# Side-chain changes in a minibinder against precorrin-2 dehydrogenase

A helical arginine stood out in the binding site on bacterial precorrin-2 dehydrogenase, both packing against the binder and forming a salt bridge with it. The 65-residue minibinder laid its first helix across this region, while its third helix faced an arginine-rich surface nearby. None of these binders was made or assayed, and all structures and binding effects were computed.

Target sequence: MLPISLCPEAVSVALVGIGDKAVRRLAQLDEGGFTVTVFSDNPSPDLVLAAGDRLRRGLPGAADLSTHRLLLVADLDEAPSADLAILARQLGLLVNVEDRTALCDFHLPAIVRRGDLVVAISTGGQSPRLAGRLRLFAERLIHRDWGGRLARLGLLRAELRAQGKAPHEISRAVDAVIDGEGWLGRPGA

Starting binder: GYSPQQRKKYAAFKAFQYDFGRDNLSEEEQAELTAMAMANIEADDGSSNQEFMDRVKDKYEELLR

Here is the predicted structure of the unmutated complex.
């Protein structure tokens, strides 16, 4: 399995579903900054509220799918899910049908996000509960400040590059911040 | 109606409740978490989705103790 990060500006997403699993997928896509169109012929009240103006009633056809790069399907019956997956693959989309491994071209891992810093956790499907527990553990370990820390390092690197500093000089300056402020200190150290 | 930001917070909270809350919390604890989350969403204080979810996760861990 190859973990990758998709650029949200390059990828439009079609999400098809009805209930809680569709809302969960929408939340993941929203956190990633993706443009999402939500298709549902029988959306739950939670999905209606979460999707808002992005909601389209009914299932997507070929014209709908051809303007998207990814299709995610959740909370849909097996036959329509399979039909959509076949159509989307024929149109060149990558497809994920939740709980249908044969209809998945990619996985969605558990994610810890701190601004632009992303940690992805996958158990290869062996223990979704362990992945969830590790996500919460990692969120305690990688504190909320890490997004700001990353942004500070980005600005420092940009400034030093503008000054013409050599790569090893930039690395030493970055390490001086990380080590001098104890960002990677051991728990209890 | 909710703003786009409020809708994203709503979806994020429901996803968290689906992934963690319903299996690990009693009904009373789930109601307490929901009341806190919905009050934060409706306050519409300009916080980021991450700041909001940090509050939800902190409350969740408090309830697990």
């Amino acid at each position: 399995m190859l973990p990758i990060s998709l650029c949200p500006e390059a990828v439009s997403v079609a999400l098809v579903g009805i209930g809680d699993k569709a809302v969960r997928r929408l939340a993941q896509l929203d956190e990633g900054g993706f443009t999402v169109t939500v298709f549902s012929d029988n959306p739950s009240p939670d999905l209606v509220l979460a999707a808002g103006d992005r909601l389209r009633r009914g299932l997507p056809g070929a014209a709908d799918l051809s303007t998207h790069r990814l299709l995610l399907v959740a909370d849909l019956d097996e036959a329509p899910s399979a039909d959509l997956a076949i159509l989307a693959r024929q149109l060149g989309l990558l497809v994920n049908v939740e709980d249908r491994t044969a209809l998945c071209d990619f996985h969605l891992p558990a994610i810890v996000r701190r601004g632009d810093l992303v940690v992805a956790i996958s158990t290869g499907g062996q223990s979704p509960r362990l992945a969830g527990r590790l996500r919460l553990f990692a969120e305690r370990l990688i504190h909320r400040d890490w997004g700001g820390r990353l942004a500070r390092l980005g600005l420092l690197r940009a400034e030093l590059r503008a000054q013409g500093k050599a790569p090893h000089e930039i690395s030493r300056a970055v390490d001086a911040v990380i080590d001098g402020e104890g960002w990677l200190g051991r728990p209890g150290a | 109606g909710y703003s786009p930001q409020q809708r994203k917070k709503y979806a994020a909270f429901k996803a968290f409740q689906y992934d963690f809350g319903r299996d690990n919390l009693s009904e009373e604890e789930q109601a307490e978490l929901t009341a806190m989350a919905m009050a934060n969403i409706e306050a519409d204080d300009g916080s980021s989705n991450q700041e909001f979810m940090d509050r939800v996760k902190d409350k969740y861990e408090e309830l697990l103790r």

Each mutant was built from and compared with the parent sequence, meaning the best design up to that point.

## 1. Y10V, D54K and Y60L

Binder Tyr10, in helix 1, hydrogen-bonded to target Asp46 and lay against Asp46, Leu49 and Ala50. In helix 3, Asp54 formed a salt bridge with target Arg144, and Tyr60 grazed target Leu136. Relative to the parent sequence, the three changes made the predicted interaction far weaker, and they were discarded.

No reliable binding pose emerged. Lost ring packing and a lysine facing Arg144 were plausible causes, but could not be separated.

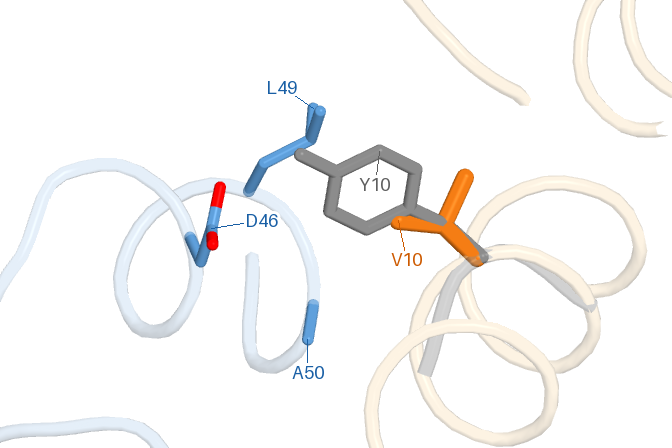
Y10V overlaid on the parent pose, with the old side chain gray, the new one orange, and target Asp46, Leu49 and Ala50 blue. Here and below, any dashes link polar atoms that lie close in one sampled model; the discussion ignores those that don't recur across predictions.

## 2. F16K

Binder Phe16, in helix 1, had no persistent contact with the target. With F16K applied, predicted binding was sharply reduced, so Phe16 stayed.

The mutant could not be placed on the target with confidence. Direct contacts did not explain this, although the ring may have supported the binder's own fold.

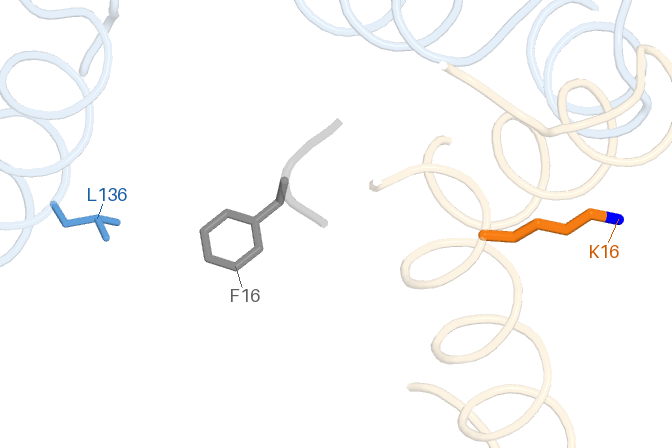
F16K overlaid on the parent pose, with target Leu136.

## 3. K8R

Binder Lys8, in helix 1, rested against target Asp30. K8R seemed not to matter for predicted binding and was not adopted.

Arg8 kept that contact and lay near the like charge of target Arg54. Either long, basic side chain apparently served here.

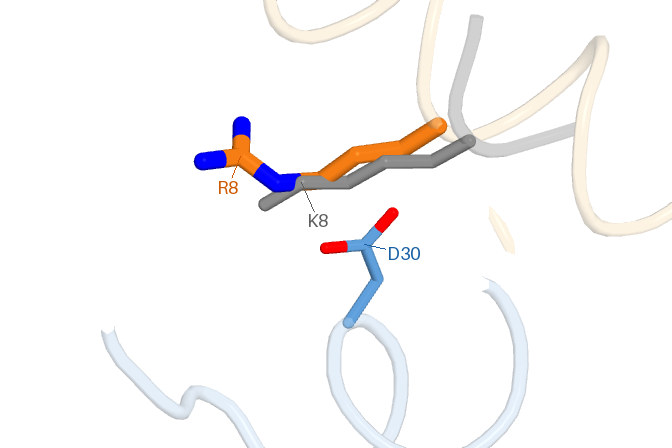
K8R beside target Asp30.

## 4. Y10F

This change removed the hydroxyl from binder Tyr10, which hydrogen-bonded to target Asp46. Following Y10F, the binder was predicted to bind more strongly, and this mutant became the parent sequence.

Phe10 lost the hydrogen bond but still covered target Asp46, Leu49 and Ala50. The ring therefore seemed to be the useful part. Partly burying a hydroxyl strips it of water, a cost that this hydrogen bond may not have repaid.

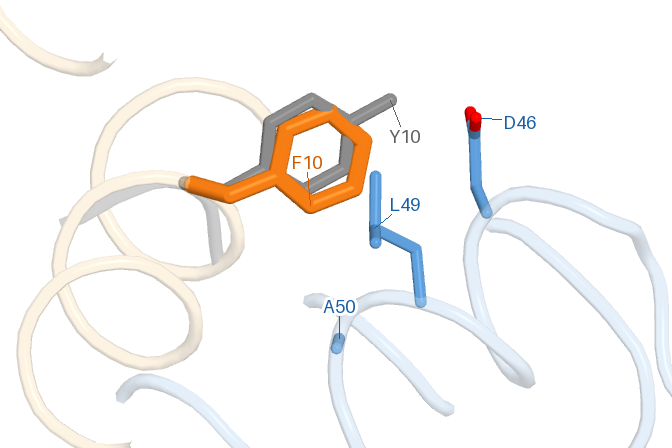
Y10F with target Asp46, Leu49 and Ala50.

## 5. Y2W

Tyr2, in the binder's N-terminal loop, leaned on target Leu49. Carrying Y2W, the binder was essentially unchanged in predicted binding, and the parent sequence was retained.

Despite its larger ring, Trp2 only brushed Leu49, suggesting that this peripheral contact contributed little.

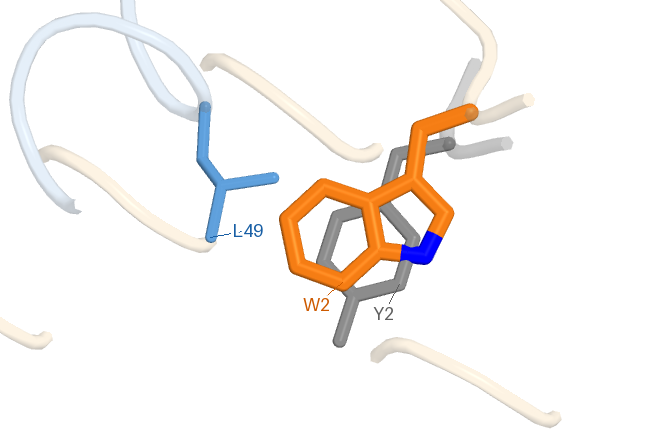
Y2W beside target Leu49.

## 6. Y18R

Binder Tyr18, in helix 1, lay across target Asp20, Lys21 and Arg24. With Y18R in place, the binder fell far short of the parent sequence in predicted binding, and the change was dropped.

Arg18 still reached Asp20 and Lys21, but packing against Arg24 gave way to a close approach of positive charges. An aromatic ring can rest against arginine without repulsion, which probably explained the preference for tyrosine.

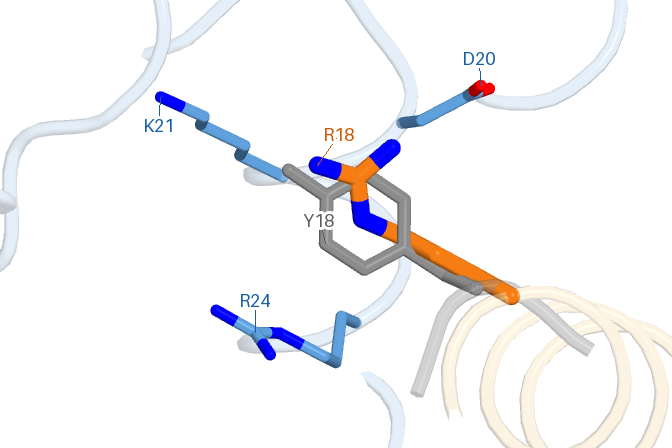
Y18R with target Asp20, Lys21 and Arg24.

## 7. K14A

Binder Lys14, in helix 1, formed a salt bridge with target Asp46. Relative to the parent sequence, K14A made the modelled interaction weaker, so Lys14 was kept.

Ala14 made only glancing contact with target Val23. The likely cost was the loss of a charged partner for Asp46.

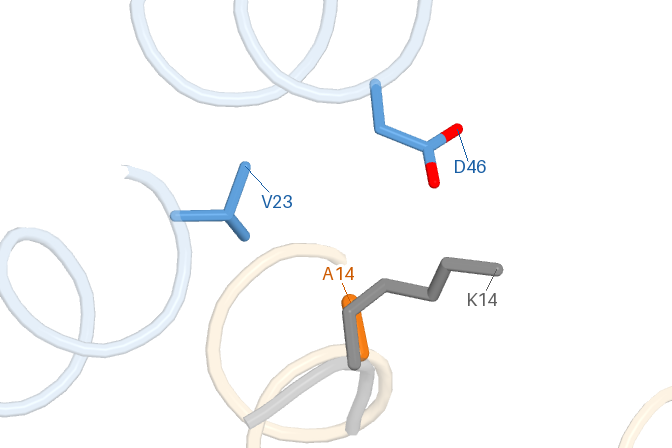
K14A with target Val23 and Asp46.

## 8. E61D

Binder Glu61, in helix 3, paired with target Arg140. With E61D applied, predicted binding was maintained, and the parent sequence stood.

Asp61 preserved the salt bridge despite being one methylene shorter, perhaps because the flexible arginine could adjust.

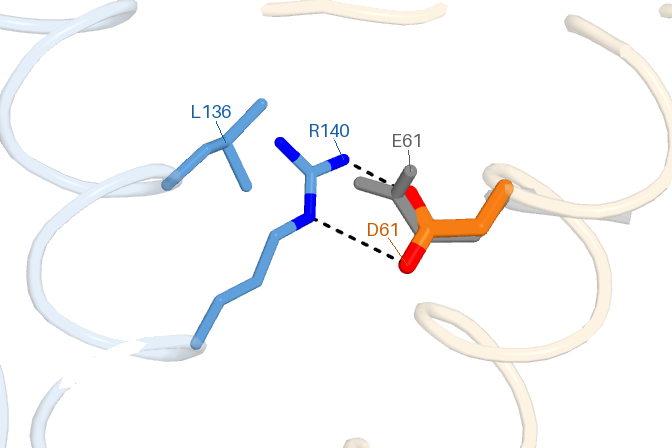
E61D with target Leu136 and Arg140.

## 9. A11V

Binder Ala11, in helix 1, sat against target Ala27. A11V seemed to hurt predicted binding severely and was rejected.

No dependable pose was obtained. An alanine-to-alanine contact implies closely spaced helices, which probably left no room for branched valine.

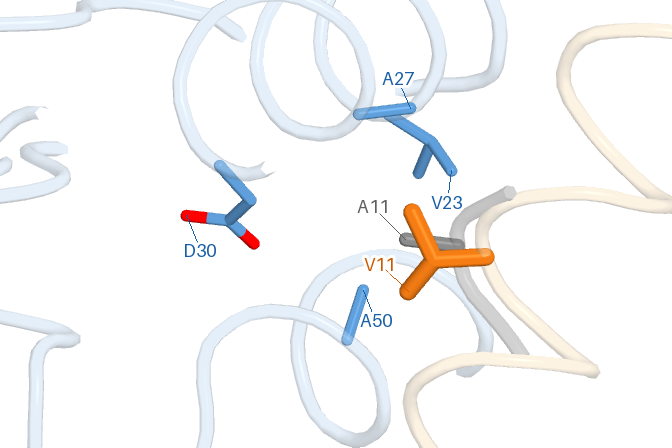
A11V overlaid on the parent pose, with target Val23, Ala27, Asp30 and Ala50.

## 10. Y2W, E29Q and Q50E

Binder Tyr2 contacted target Leu49, Glu29 in helix 2 had no consistent target partner, and Gln50 in helix 3 skimmed target Arg113 and Arg114. Following these changes, the binder was predicted to bind more strongly, and all three entered the parent sequence.

Glu50 formed a salt bridge with Arg114, Trp2 touched Leu49 lightly, and Gln29 stayed off the interface. Binder Arg7 lost its packing against target Ala50. The new charge pair was a plausible explanation, since Y2W alone had been neutral, but Q50E was never tested by itself.

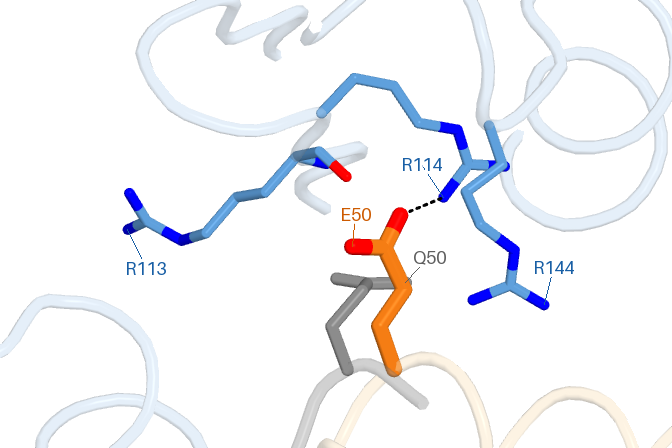
Q50E with target Arg113, Arg114 and Arg144.

## 11. Q5A, Y60F and E61D

Binder Gln5 in helix 1 and Tyr60 in helix 3 had no lasting target contacts, whereas Glu61 paired with target Arg140. Carrying these changes, the binder was about level with the parent sequence in predicted binding, and none was kept.

Ala5, Phe60 and Asp61 all lacked stable target contacts, and binder Glu50 lost its bridge to target Arg114. Meanwhile, binder Asp58 paired with target Arg144, and binder Phe20 gained packing against target Arg135. Contacts along this basic surface seemed able to substitute for one another.

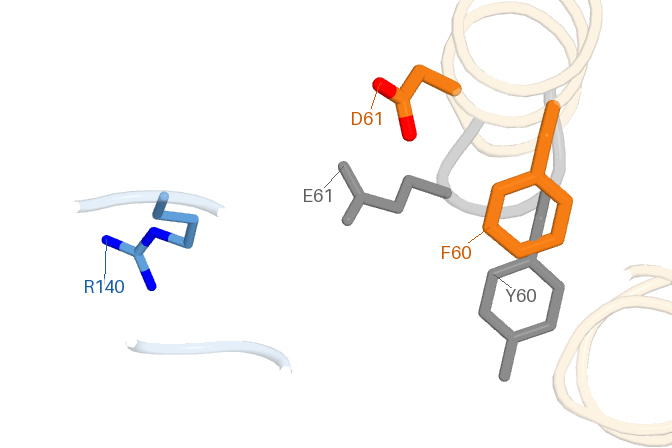
E61D and Y60F with target Arg140.

## 12. A11R, D19E and E50D

Binder Ala11 touched target Ala27, while binder Asp19 and Glu50 formed salt bridges with target Arg24 and Arg114, respectively. With these changes in place, the binder greatly underperformed the parent sequence in predicted binding and was set aside.

New contacts appeared nonetheless. Arg11 met target Leu26, Ala27 and Ala50 and paired with Asp30, though close to target Arg54. Glu19 bridged target Arg24 and Arg135, and Asp50 switched to target Arg144. Crowding at position 11 would fit the A11V result, but the other changes may have contributed.

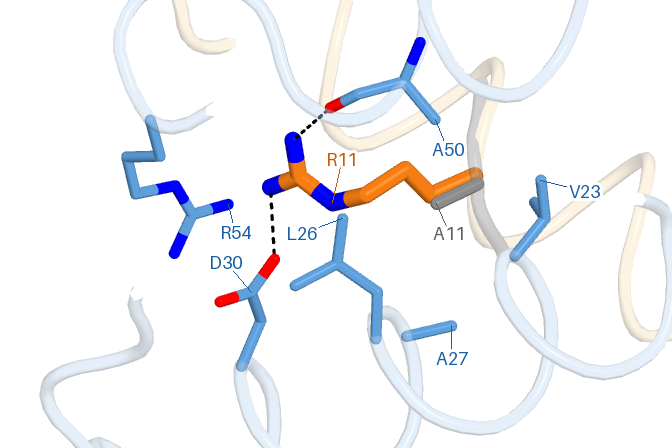
A11R with target Val23, Leu26, Ala27, Asp30, Ala50 and Arg54.

## 13. F20D, D44G and E61P

Binder Phe20, in helix 1, covered target Gly132 and Leu136. Binder Asp44 lay in a loop with no regular target contact, and Glu61 paired with target Arg140. Relative to the parent sequence, these changes made the computed interaction far weaker, and they were not carried forward.

The binder's new Asp20 traded nonpolar packing for a salt bridge with target Arg135. Neither Gly44 nor Pro61 engaged the target, and the bridge from Glu50 to target Arg114 disappeared. Loss of the ring and distortion of helix 3 by proline were both credible causes.

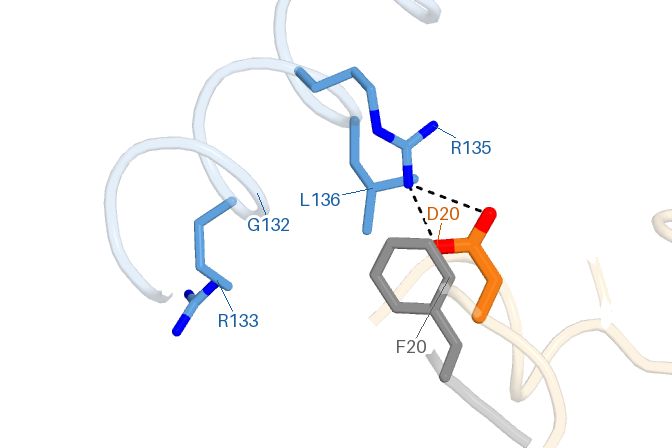
F20D with target Gly132, Arg133, Arg135 and Leu136.

## 14. R7Y, F10L and N24G

In binder helix 1, Arg7 hydrogen-bonded to the backbone of target Leu49 and lay against Gly52. Phe10 covered target Asp46, Leu49 and Ala50, and Asn24 just reached target Arg129. With these changes applied, predicted binding was greatly reduced, and the parent sequence was retained.

The pose was too uncertain to assign contacts. Losing both the arginine's hydrogen bond and the neighbouring ring may have loosened the hold around Leu49, although no change was isolated.

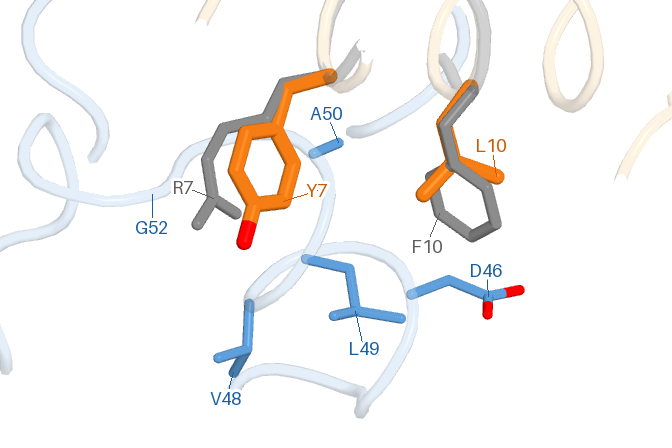
R7Y and F10L overlaid on the parent pose, with target Asp46, Val48, Leu49, Ala50 and Gly52.

## 15. W2F, F10Y and F20H

Binder Trp2 grazed target Leu49, Phe10 lay on target Asp46, Leu49 and Ala50, and Phe20 on target Gly132 and Leu136. Together, the changes seemed to hurt predicted binding and were not adopted.

Phe2 settled against Leu49 and Tyr10 regained the hydrogen bond to Asp46, but His20 held no stable target contact. Binder Glu50 exchanged its salt bridge with target Arg114 for packing there and a hydrogen bond to the backbone of target Gly115. Reversing Y10F probably contributed to the decline, as may the lost packing at position 20.

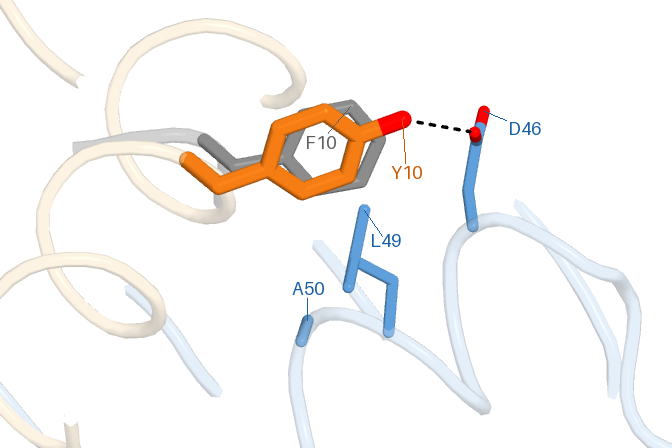
F10Y with target Asp46, Leu49 and Ala50.

## The resulting design and the target's preferences

The best design was mutant 10, which carried Y2W, Y10F, E29Q and Q50E. It was predicted to bind better than the starting binder, with a confidently modelled interface.

Final binder: GWSPQQRKKFAAFKAFQYDFGRDNLSEEQQAELTAMAMANIEADDGSSNEEFMDRVKDKYEELLR

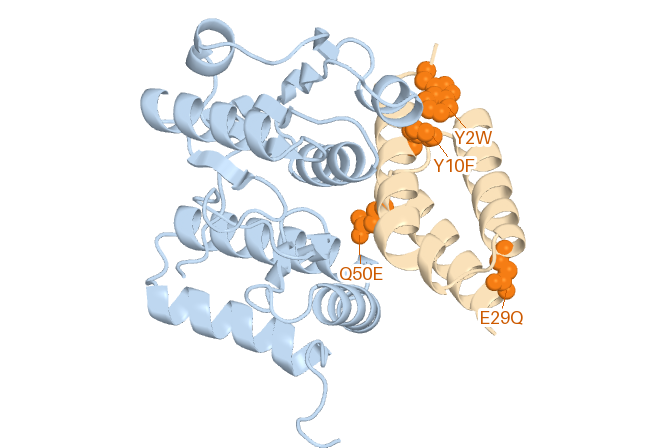
The final complex, with the target pale blue, the binder pale orange, and side chains differing from the start as orange spheres.

The predictions favored an interface carried by binder helix 1. Position 10 preferred phenylalanine over target Asp46, Leu49 and Ala50, position 11 a small alanine against Ala27, position 14 a lysine paired with Asp46, and position 18 a tyrosine against Arg24. Support for binder Arg7 and Phe20 came only from combined changes, while Phe16 seemed to matter indirectly. On helix 3, acidic side chains at positions 50, 54 and 61 complemented target Arg114, Arg144 and Arg140, although the exact pairings appeared flexible.

The predictions disfavored bulk at binder position 11, a ring hydroxyl at 10, and positive charge at 16 or 18. Less certainly, they also argued against aliphatic residues at 10, polar residues at 20, lysine at 54 and proline in helix 3.